Target, a bacterial IPT/TIG domain-containing protein: MRKLAATIVIMLIASCGGSGLDPYPNDVPTHSPPLITRIDPESASPGDTVTIYGLGYSIIPAYNLVTFGSVSAVADSYDFLDPGSDGEFEILTVVIPDDVEAGINPVMVTVHRITSNDDVSIDIIP

Starting binder, a nanobody: EVQLVESGGGVVQPGGSLRLSCVASRIIVGLYIMAWYRQTPGNQRDWLATILSDGRIYYADSVKGRFTVSRDNAKNTVYLQMNSLRPEDTALYYCRDRNGNYWGQGTLVTVSS

Predicted starting complex, target first:
């Protein structure tokens, strides 16, 4: 049915100190690093679509840069799912780029210049 | 090294309330994915709630509407407000930095009549 409406995070950037309860610097929005918990399927080929489960992604798909080893692509979609057993609420889908090297590649997601963990991998089959 | 210290646990009657605190050192809680879990003996830790720096908050269905997570960046503290407590809420409660995978040592909550 209708998924959770896209929530545009408005980073409140305050140039003056005011009451002193502004947790964010004026010039740089701060976000939690994205967290990848798993990728499905765990092996796939260039041109295939994979699903990346986790937290802290942008609700705008193109703002999620997905890196397979040293090759990057932007995500095609973002969605919310019922949580997994460890509270994973967010997914991205992305097409594996053609020039990703065969074998085990770490997968990372970068949002607003902050990069995720690198301990989740995919096995790329030629 | 990162340390997370939970407090505020105790014994409370059914229907009561408690507020748990998680004070962090060596990280700024407002910059990381912070979460609350609980554990009963012989079971895995159950995820309860998560708060992100950008204000997104998620709850497990079992606690939605009764538990509220919040954060006070000036005190570098994450809170779990627990209302309408039930005997099945009896557990050891942990906070966790999901990005660095650090856990606190836990604070015990007992709900008994």
């Amino acid at each position: 049915m209708r998924k959770l409406a896209a929530t545009i995070v408005i980073m409140l950037i305050a140039s003056c100190g005011g009451s002193g309860l502004d947790p964010y610097p004026n010039d740089v929005p701060t976000h939690s690093p994205p967290l990848i918990t798993r990728i499905d399927p765990e092996s796939a080929s260039p041109g295939d679509t994979v699903t990346i489960y986790g937290l802290g992604y942008s609700i705008i798909p193109a703002y999620n840069l997905v890196t397979f080893g040293s090759v990057s692509a932007v995500a095609d979609s973002y969605d919310f799912l019922d949580p997994g057993s460890d509270g994973e609420f967010e997914i991205l889908t992305v097409v594996i780029p053609d020039d990703v090297e065969a074998g085990i590649n770490p997968v990372m997601v970068t949002v607003h210049r902050i990069t995720s963990n690198d301990d989740v991998s995919i096995d790329i089959i030629p | 090294e990162v340390q997370l210290v939970e407090s505020g646990g105790g014994v409370v009657q059914p229907g009561g309330s408690l507020r748990l605190s998680c004070v962090a050192s060596r990280i700024i809680v407002g910059l990381y994915i912070m979460a609350w879990y609980r554990q009963t003996p012989g079971n895995q830790r159950d995820w309860l709630a998560t708060i992100l720096s950008d204000g997104r908050i998620y709850y497990a269905d079992s606690v939605k509407g009764r538990f509220t997570v919040s954060r006070d960046n000036a005190k570098n503290t994450v809170y779990l407000q627990m209302n309408s407590l039930r005997p099945e809420d009896t557990a050891l409660y942990y906070c966790r930095d999901r990005n660095g995978n650090y856990w606190g040592q836990g604070t015990l909550v007992t709900v008994s009549s």

Every structure and binding outcome here came from computation rather than experiment. Residues are numbered sequentially along each chain, not by an antibody scheme.

The site combined hydrophobic strand residues of the target (Leu35, Leu55, Phe80 and Phe89) with the acidic Glu90, a loop bearing His31, Ser32 and Pro33, and another bearing Asp86. The binder's three complementarity-determining regions (CDRs) shared the first loop and the strands, while its framework Tyr37 and Trp47 joined CDR3 at the Asp86 loop.

## Mutant 1: R56L

The binder's Arg56, in CDR2, lay against target Gly56, hydrogen-bonded to the Tyr57 backbone and formed a salt bridge with Glu90. The R56L mutant was predicted to bind far worse than the starting design. It could not be placed reliably on the target, probably because leucine supplied neither the charge nor the hydrogen-bond donors for this polar spot.

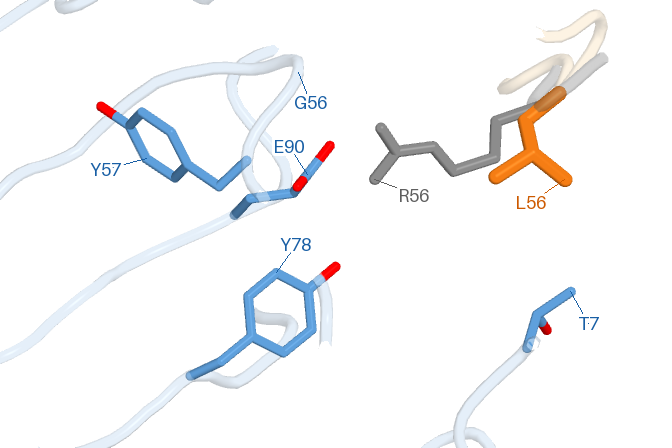
R56L, with the old side chain gray, the new one orange, and target residues including Gly56, Tyr57 and Glu90 blue. In every panel, a dashed line is a polar contact in that particular model; the discussion ignores those that don't recur across predictions.

## Mutant 2: Y58G and R98M

Tyr58 in CDR2 rested on target Leu55, Phe80 and Phe89 and hydrogen-bonded to Glu90. Arg98 in CDR3 met target Leu35 and held Asp86 through a salt bridge and a hydrogen bond. With Y58G and R98M built in, the binder was predicted to be a tighter partner, and both were carried forward.

Gly58 only grazed target Phe89, but Met98 lay against target Leu35 and Leu55. Binder Thr50 and Leu52 settled onto target Phe89, Leu52 also reaching Leu55, while some contacts with target His31 and Ser32 disappeared. A closer hydrophobic fit may have outweighed the lost polar bonds, although neither change was tested alone.

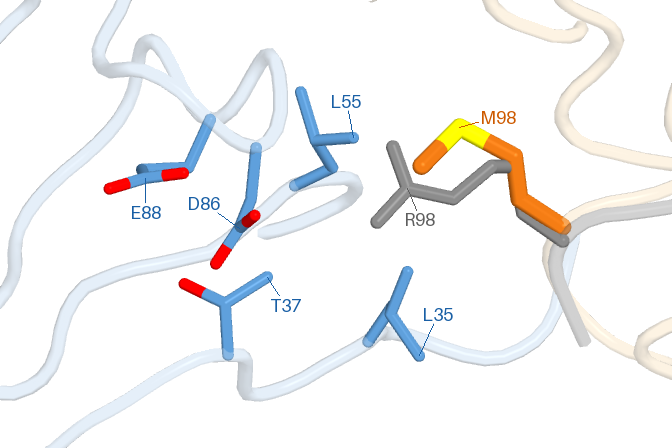
R98M with target Leu35, Leu55 and Asp86.

## Mutant 3: Y32F

Tyr32 in CDR1 leaned on target Pro33. Carrying Y32F, the binder was expected to attach about as firmly as the best design so far, and the change was not kept. Phenylalanine made the same contact, suggesting that the hydroxyl added little at this stage.

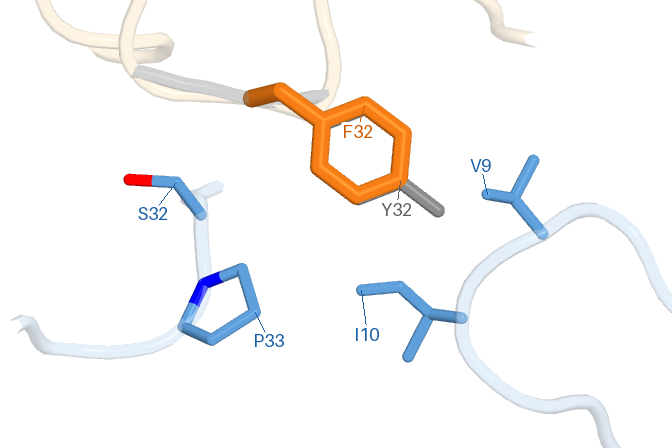
Y32F with target Ser32 and Pro33.

## Mutant 4: M98I

The binder's Met98 bridged target Leu35 and Leu55. The computed verdict on M98I was much poorer binding, and methionine stayed. No dependable binding arrangement emerged. Arginine and methionine, both long and flexible, had each reached Leu35, so the shorter, β-branched isoleucine probably had the wrong shape.

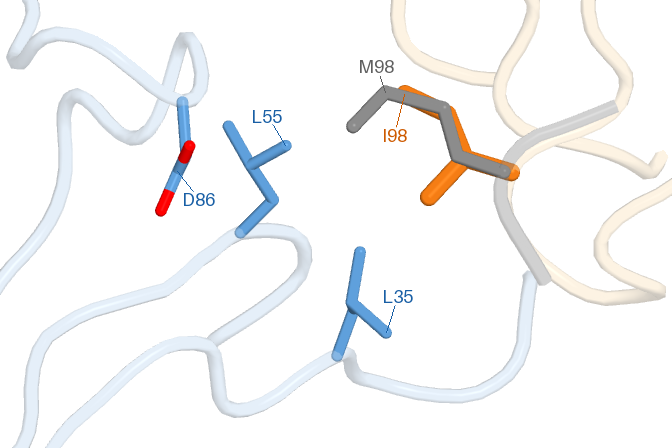
M98I with target Leu35, Leu55 and Asp86.

## Mutant 5: Y59R and N99L

Tyr59 in CDR2 brushed target Pro83, while Asn99 in CDR3 lay against target Pro33 and hydrogen-bonded to its backbone. In predicted binding, Y59R with N99L was far inferior to the best design so far, and both were dropped. The complex could not be modelled with confidence. Leucine's side chain could not have preserved the hydrogen bond, but either change might have been responsible.

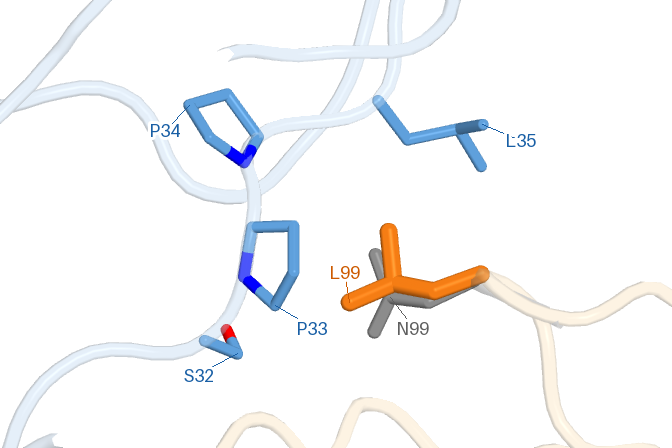
N99L with target Ser32, Pro33, Pro34 and Leu35.

## Mutant 6: L31N and R56Y

Leu31 in CDR1 skimmed target Ser32 and Pro33. Binder Arg56 by now engaged target Tyr78 and Phe80 as well as Tyr57 and Glu90. The mutant with L31N and R56Y was predicted to bind far worse and was discarded. Its position on the target was uncertain. Loss of the arginine's salt bridge would fit the R56L result, though L31N may have contributed.

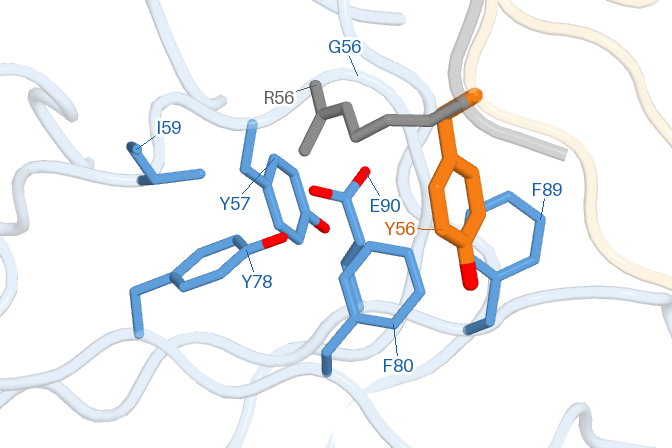
R56Y with target Tyr57, Tyr78, Phe80 and Glu90.

## Mutant 7: L31I

Binder Leu31, in marginal contact with target Ser32 and Pro33, was next changed alone. With L31I built in, the binder was modelled as an essentially unchanged partner, and leucine stayed. Isoleucine met target Pro29 and His31 and made a backbone-to-backbone hydrogen bond with Ser32, but these added contacts brought no evident advantage.

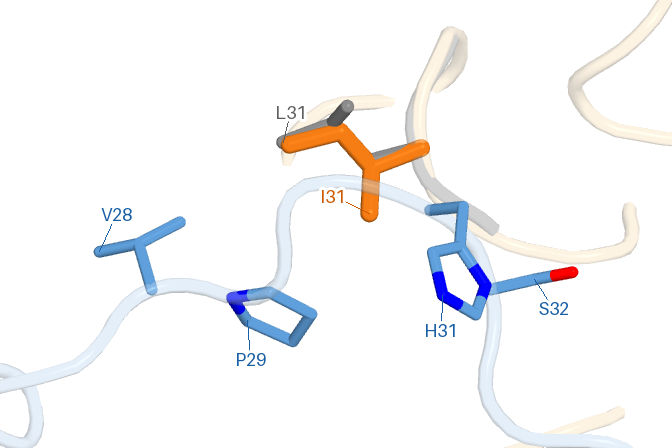
L31I with target Val28, Pro29, His31 and Ser32.

## Mutant 8: I57D

Ile57 in CDR2 made only glancing contact with target Phe89. Carrying I57D, the binder was expected to attach with similar firmness, and the change was not adopted. Aspartate was equally peripheral, probably leaving its charge exposed to water.

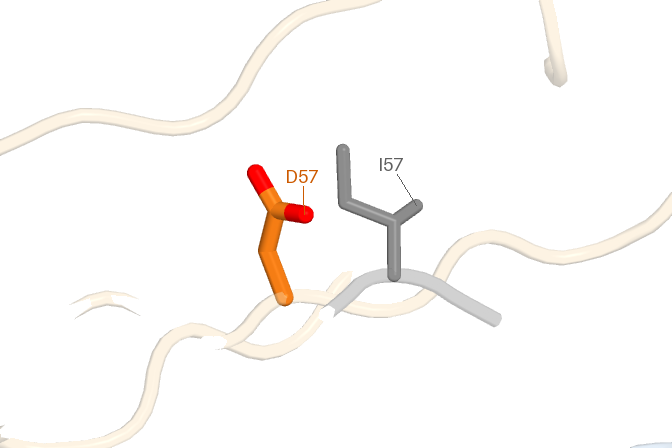
I57D, with no target residue near enough to draw.

## Mutant 9: G30Y

Gly30 in CDR1 had no consistent contact with the target. The computed verdict on G30Y was improved binding, and this mutant became the best design so far. Tyr30 found no steady partner either, but the binder shifted, bringing its Leu31 against target Thr30 and its Ser53 against target His31. The benefit seemed indirect, perhaps because replacing a flexible glycine restricted the loop's shape.

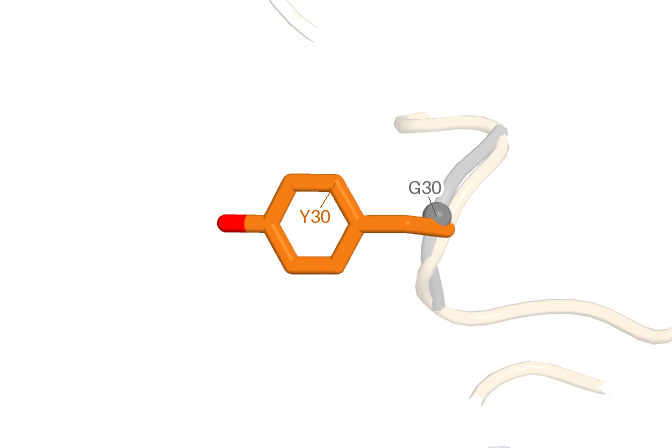
G30Y, with no target residue near enough to draw.

## Mutant 10: Y32F and G100Y

Binder Tyr32 now lightly touched target Leu4 and Ser32, and Gly100 in CDR3 had no stable contact. In predicted binding, Y32F with G100Y was inferior to the best design so far, and neither was kept. The binder moved, its Phe32 resting on target Pro33 and its Tyr100 scarcely reaching that proline. Suspicion fell on G100Y, since Y32F alone had been neutral, although in an earlier design.

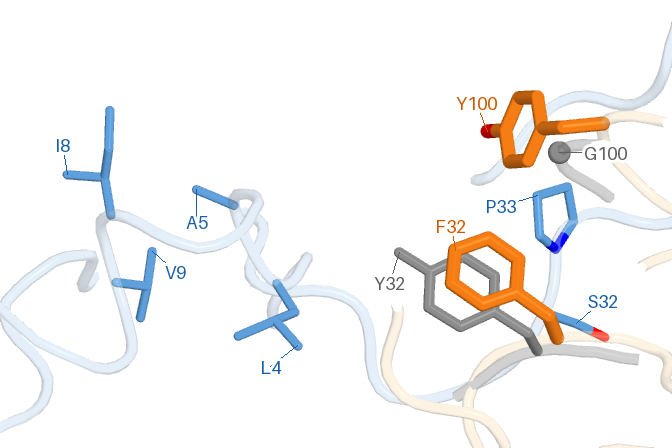
Y32F and G100Y with target residues including Leu4, Ser32 and Pro33.

## Mutant 11: G58S

The binder's Gly58 lay just within reach of target Pro83 and Phe89. The G58S mutant was predicted to bind far worse, so glycine stayed. Serine pressed against target Phe89 and the binder shifted. Its Tyr32 gained target Pro33, but its Leu31, Thr50 and Ser53 lost contacts. Although the starting design had accommodated tyrosine here, the arrangement that developed around glycine apparently left little room for a side chain.

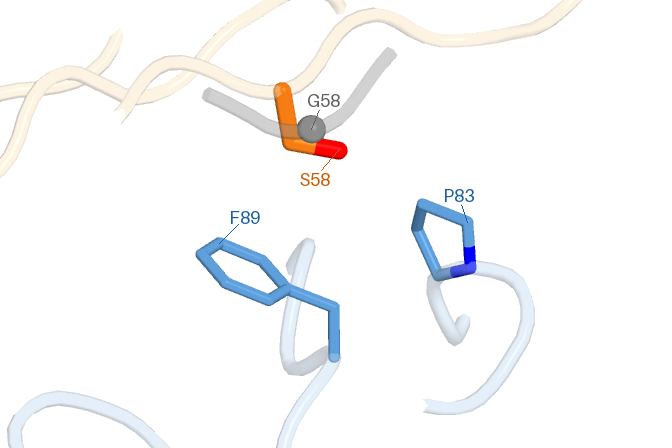
G58S with target Pro83 and Phe89.

## Mutant 12: N99F

The binder's Asn99 hydrogen-bonded to the backbone of target Pro33. With N99F built in, the binder was predicted to be a tighter partner, and the change was carried forward.

Phe99 nestled among target Tyr24, Pro33, Pro34, Leu35, Ser116 and Asn117. As the binder shifted, its Val2 reached target Tyr24 and its Leu31 engaged target His31 and Ser32, while its Ser53 and Arg56 gave up some contacts. Burying an aromatic ring among tyrosine and proline rings probably more than repaid the lost hydrogen bonds. The earlier leucine, paired with Y59R, had not been a clean test of a hydrophobic residue here.

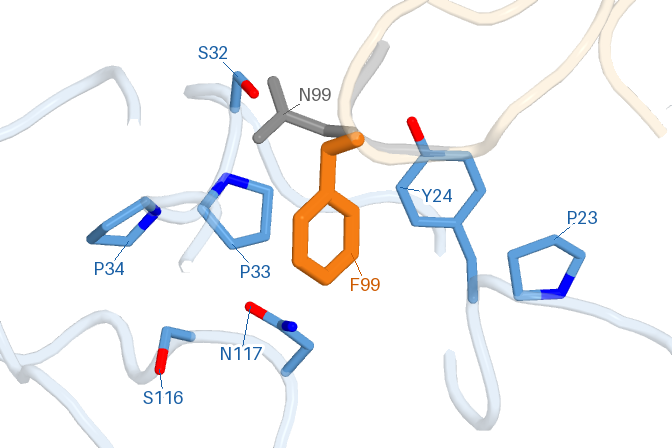
N99F with target Tyr24, Pro33, Pro34, Ser116 and Asn117.

## Mutant 13: L52F

Leu52 in CDR2 sat against target Leu55, Phe89 and Glu90. Carrying L52F, the binder was expected to attach much less firmly, and the change was rejected. No convincing placement was found, plausibly because the rigid ring was too large for this closely fitted space.

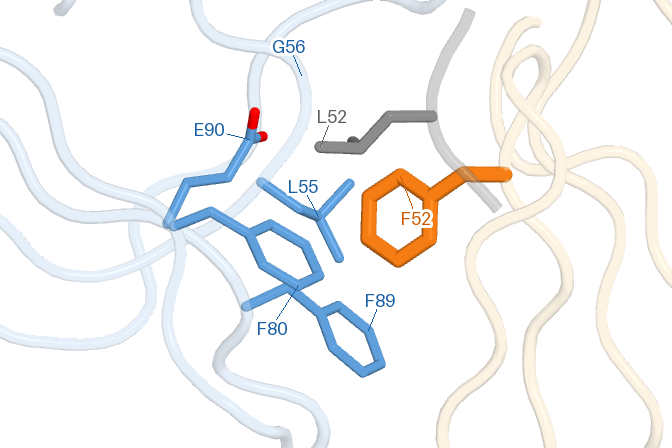
L52F with target Leu55, Phe80, Phe89 and Glu90.

## Mutant 14: L52I

Binder Leu52, spanning target Leu55, Phe89 and Glu90, was then exchanged for its isomer. The computed verdict on L52I was essentially unaffected binding, and leucine was retained. Isoleucine kept only the Phe89 contact, while binder Trp47 lost target Phe89 and binder Met98 lost target Leu55. Similar volume may have sufficed, though the contacts did not explain why these losses cost so little.

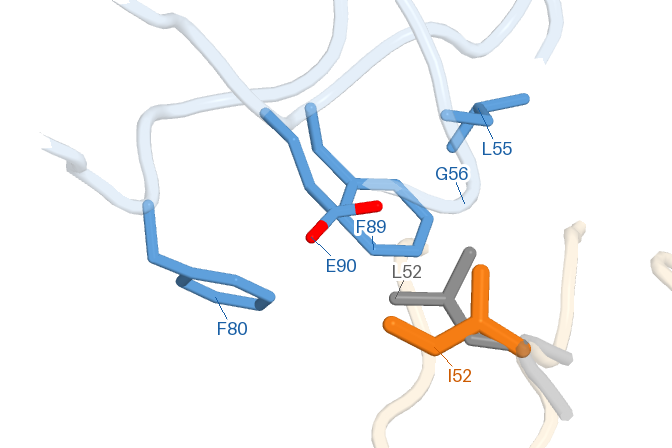
L52I with target Leu55, Phe80, Phe89 and Glu90.

## Mutant 15: G100N

The backbone of binder Gly100 now hydrogen-bonded to target Tyr24. In predicted binding, G100N was far inferior to the best design so far and was dropped. Asn100 made no lasting contact. The repositioned binder regained a hydrogen bond from its Arg56 to target Tyr57, but its Val2 and Tyr32 left target Tyr24, and Tyr32 lost its hydrogen bond to target Pro29. Glycine may have allowed a backbone shape or close approach that asparagine could not.

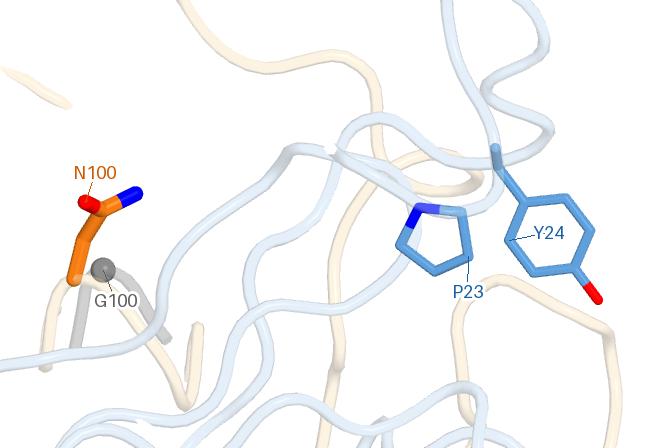
G100N with target Pro23 and Tyr24.

## Mutant 16: I27L and I57V

Ile27 in CDR1 grazed target Val28, and Ile57 in CDR2 grazed target Phe80. The mutant with I27L and I57V was predicted to bind far worse, and neither change was kept. The binder shifted, its Leu27 making no steady contact and its Val57 still skimming target Phe80. These small differences did not explain so large a loss, and neither change was isolated.

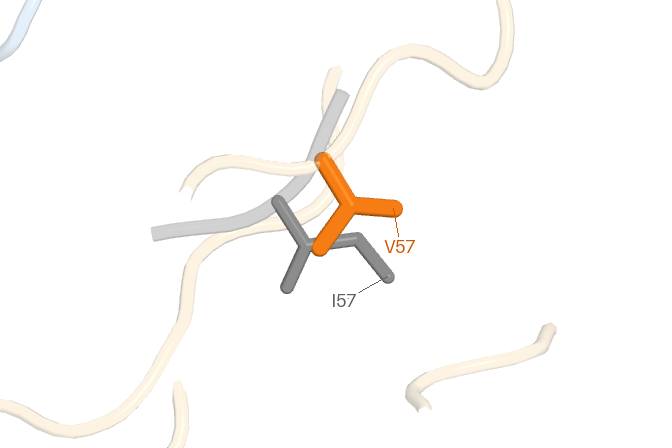
I57V, with no target residue near enough to draw.

## Mutant 17: G100V

Binder Gly100, linked through its backbone to target Tyr24, was changed to valine. With G100V built in, the binder was predicted to be a much looser partner, and glycine stayed. Val100 merely brushed target Pro23. The binder moved, and although its Phe99 gained target Pro29, its Val2 and Tyr32 lost target Tyr24 and its Leu52 lost target Glu90. Polar and nonpolar replacements had both disrupted the Tyr24 contacts, suggesting a need for glycine's smallness or flexibility.

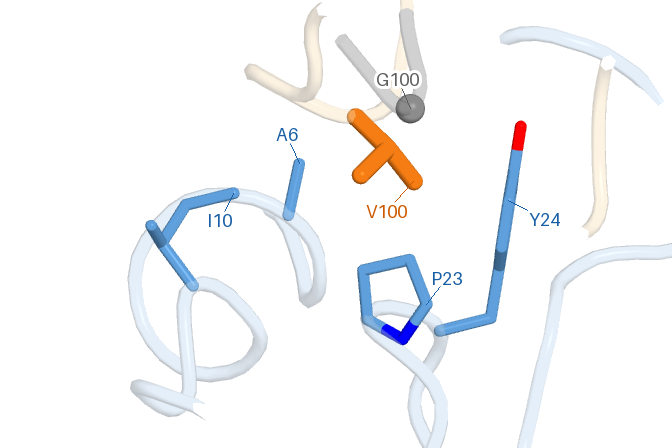
G100V with target Pro23 and Tyr24.

## The resulting design

The best design overall was mutant 12, carrying G30Y, Y58G, R98M and N99F. It was predicted to bind far better than the starting design, with moderate confidence in its modelled interface.

Final binder: EVQLVESGGGVVQPGGSLRLSCVASRIIVYLYIMAWYRQTPGNQRDWLATILSDGRIGYADSVKGRFTVSRDNAKNTVYLQMNSLRPEDTALYYCRDMFGNYWGQGTLVTVSS

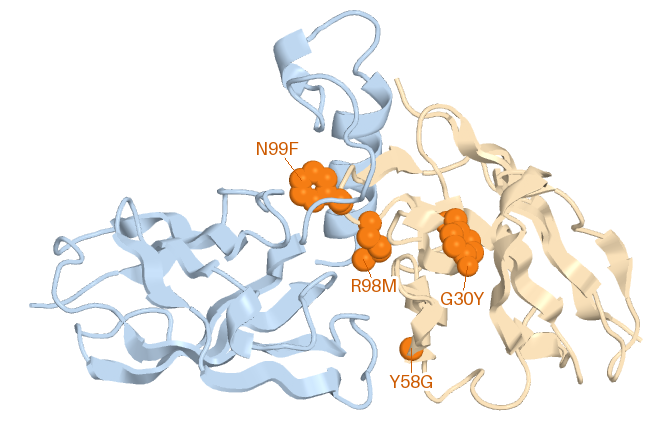
The whole final complex, with the target pale blue, the binder pale orange and side chains that differ from the start as orange spheres.

The predictions favored a binder that covered the target's hydrophobic strands with well-fitted side chains: flexible methionine at 98 against target Leu35 and Leu55, and leucine or isoleucine at 52 against target Phe89, which binder Trp47 and Thr50 also met. They favored arginine at 56 opposite target Glu90, and phenylalanine at 99 among target Tyr24, Pro33 and Pro34. Glycines at binder positions 58 and 100 appeared to permit a close approach, while tyrosine at 30 seemed to help indirectly.

The predictions argued against removing the arginine at binder position 56, β-branching at 98, an aromatic ring at 52, or adding a side chain to either glycine in this arrangement. Binder positions 31, 32 and 57 tolerated the single changes tried, but the pair at 27 and 57 suggested caution even with conservative changes at the rim.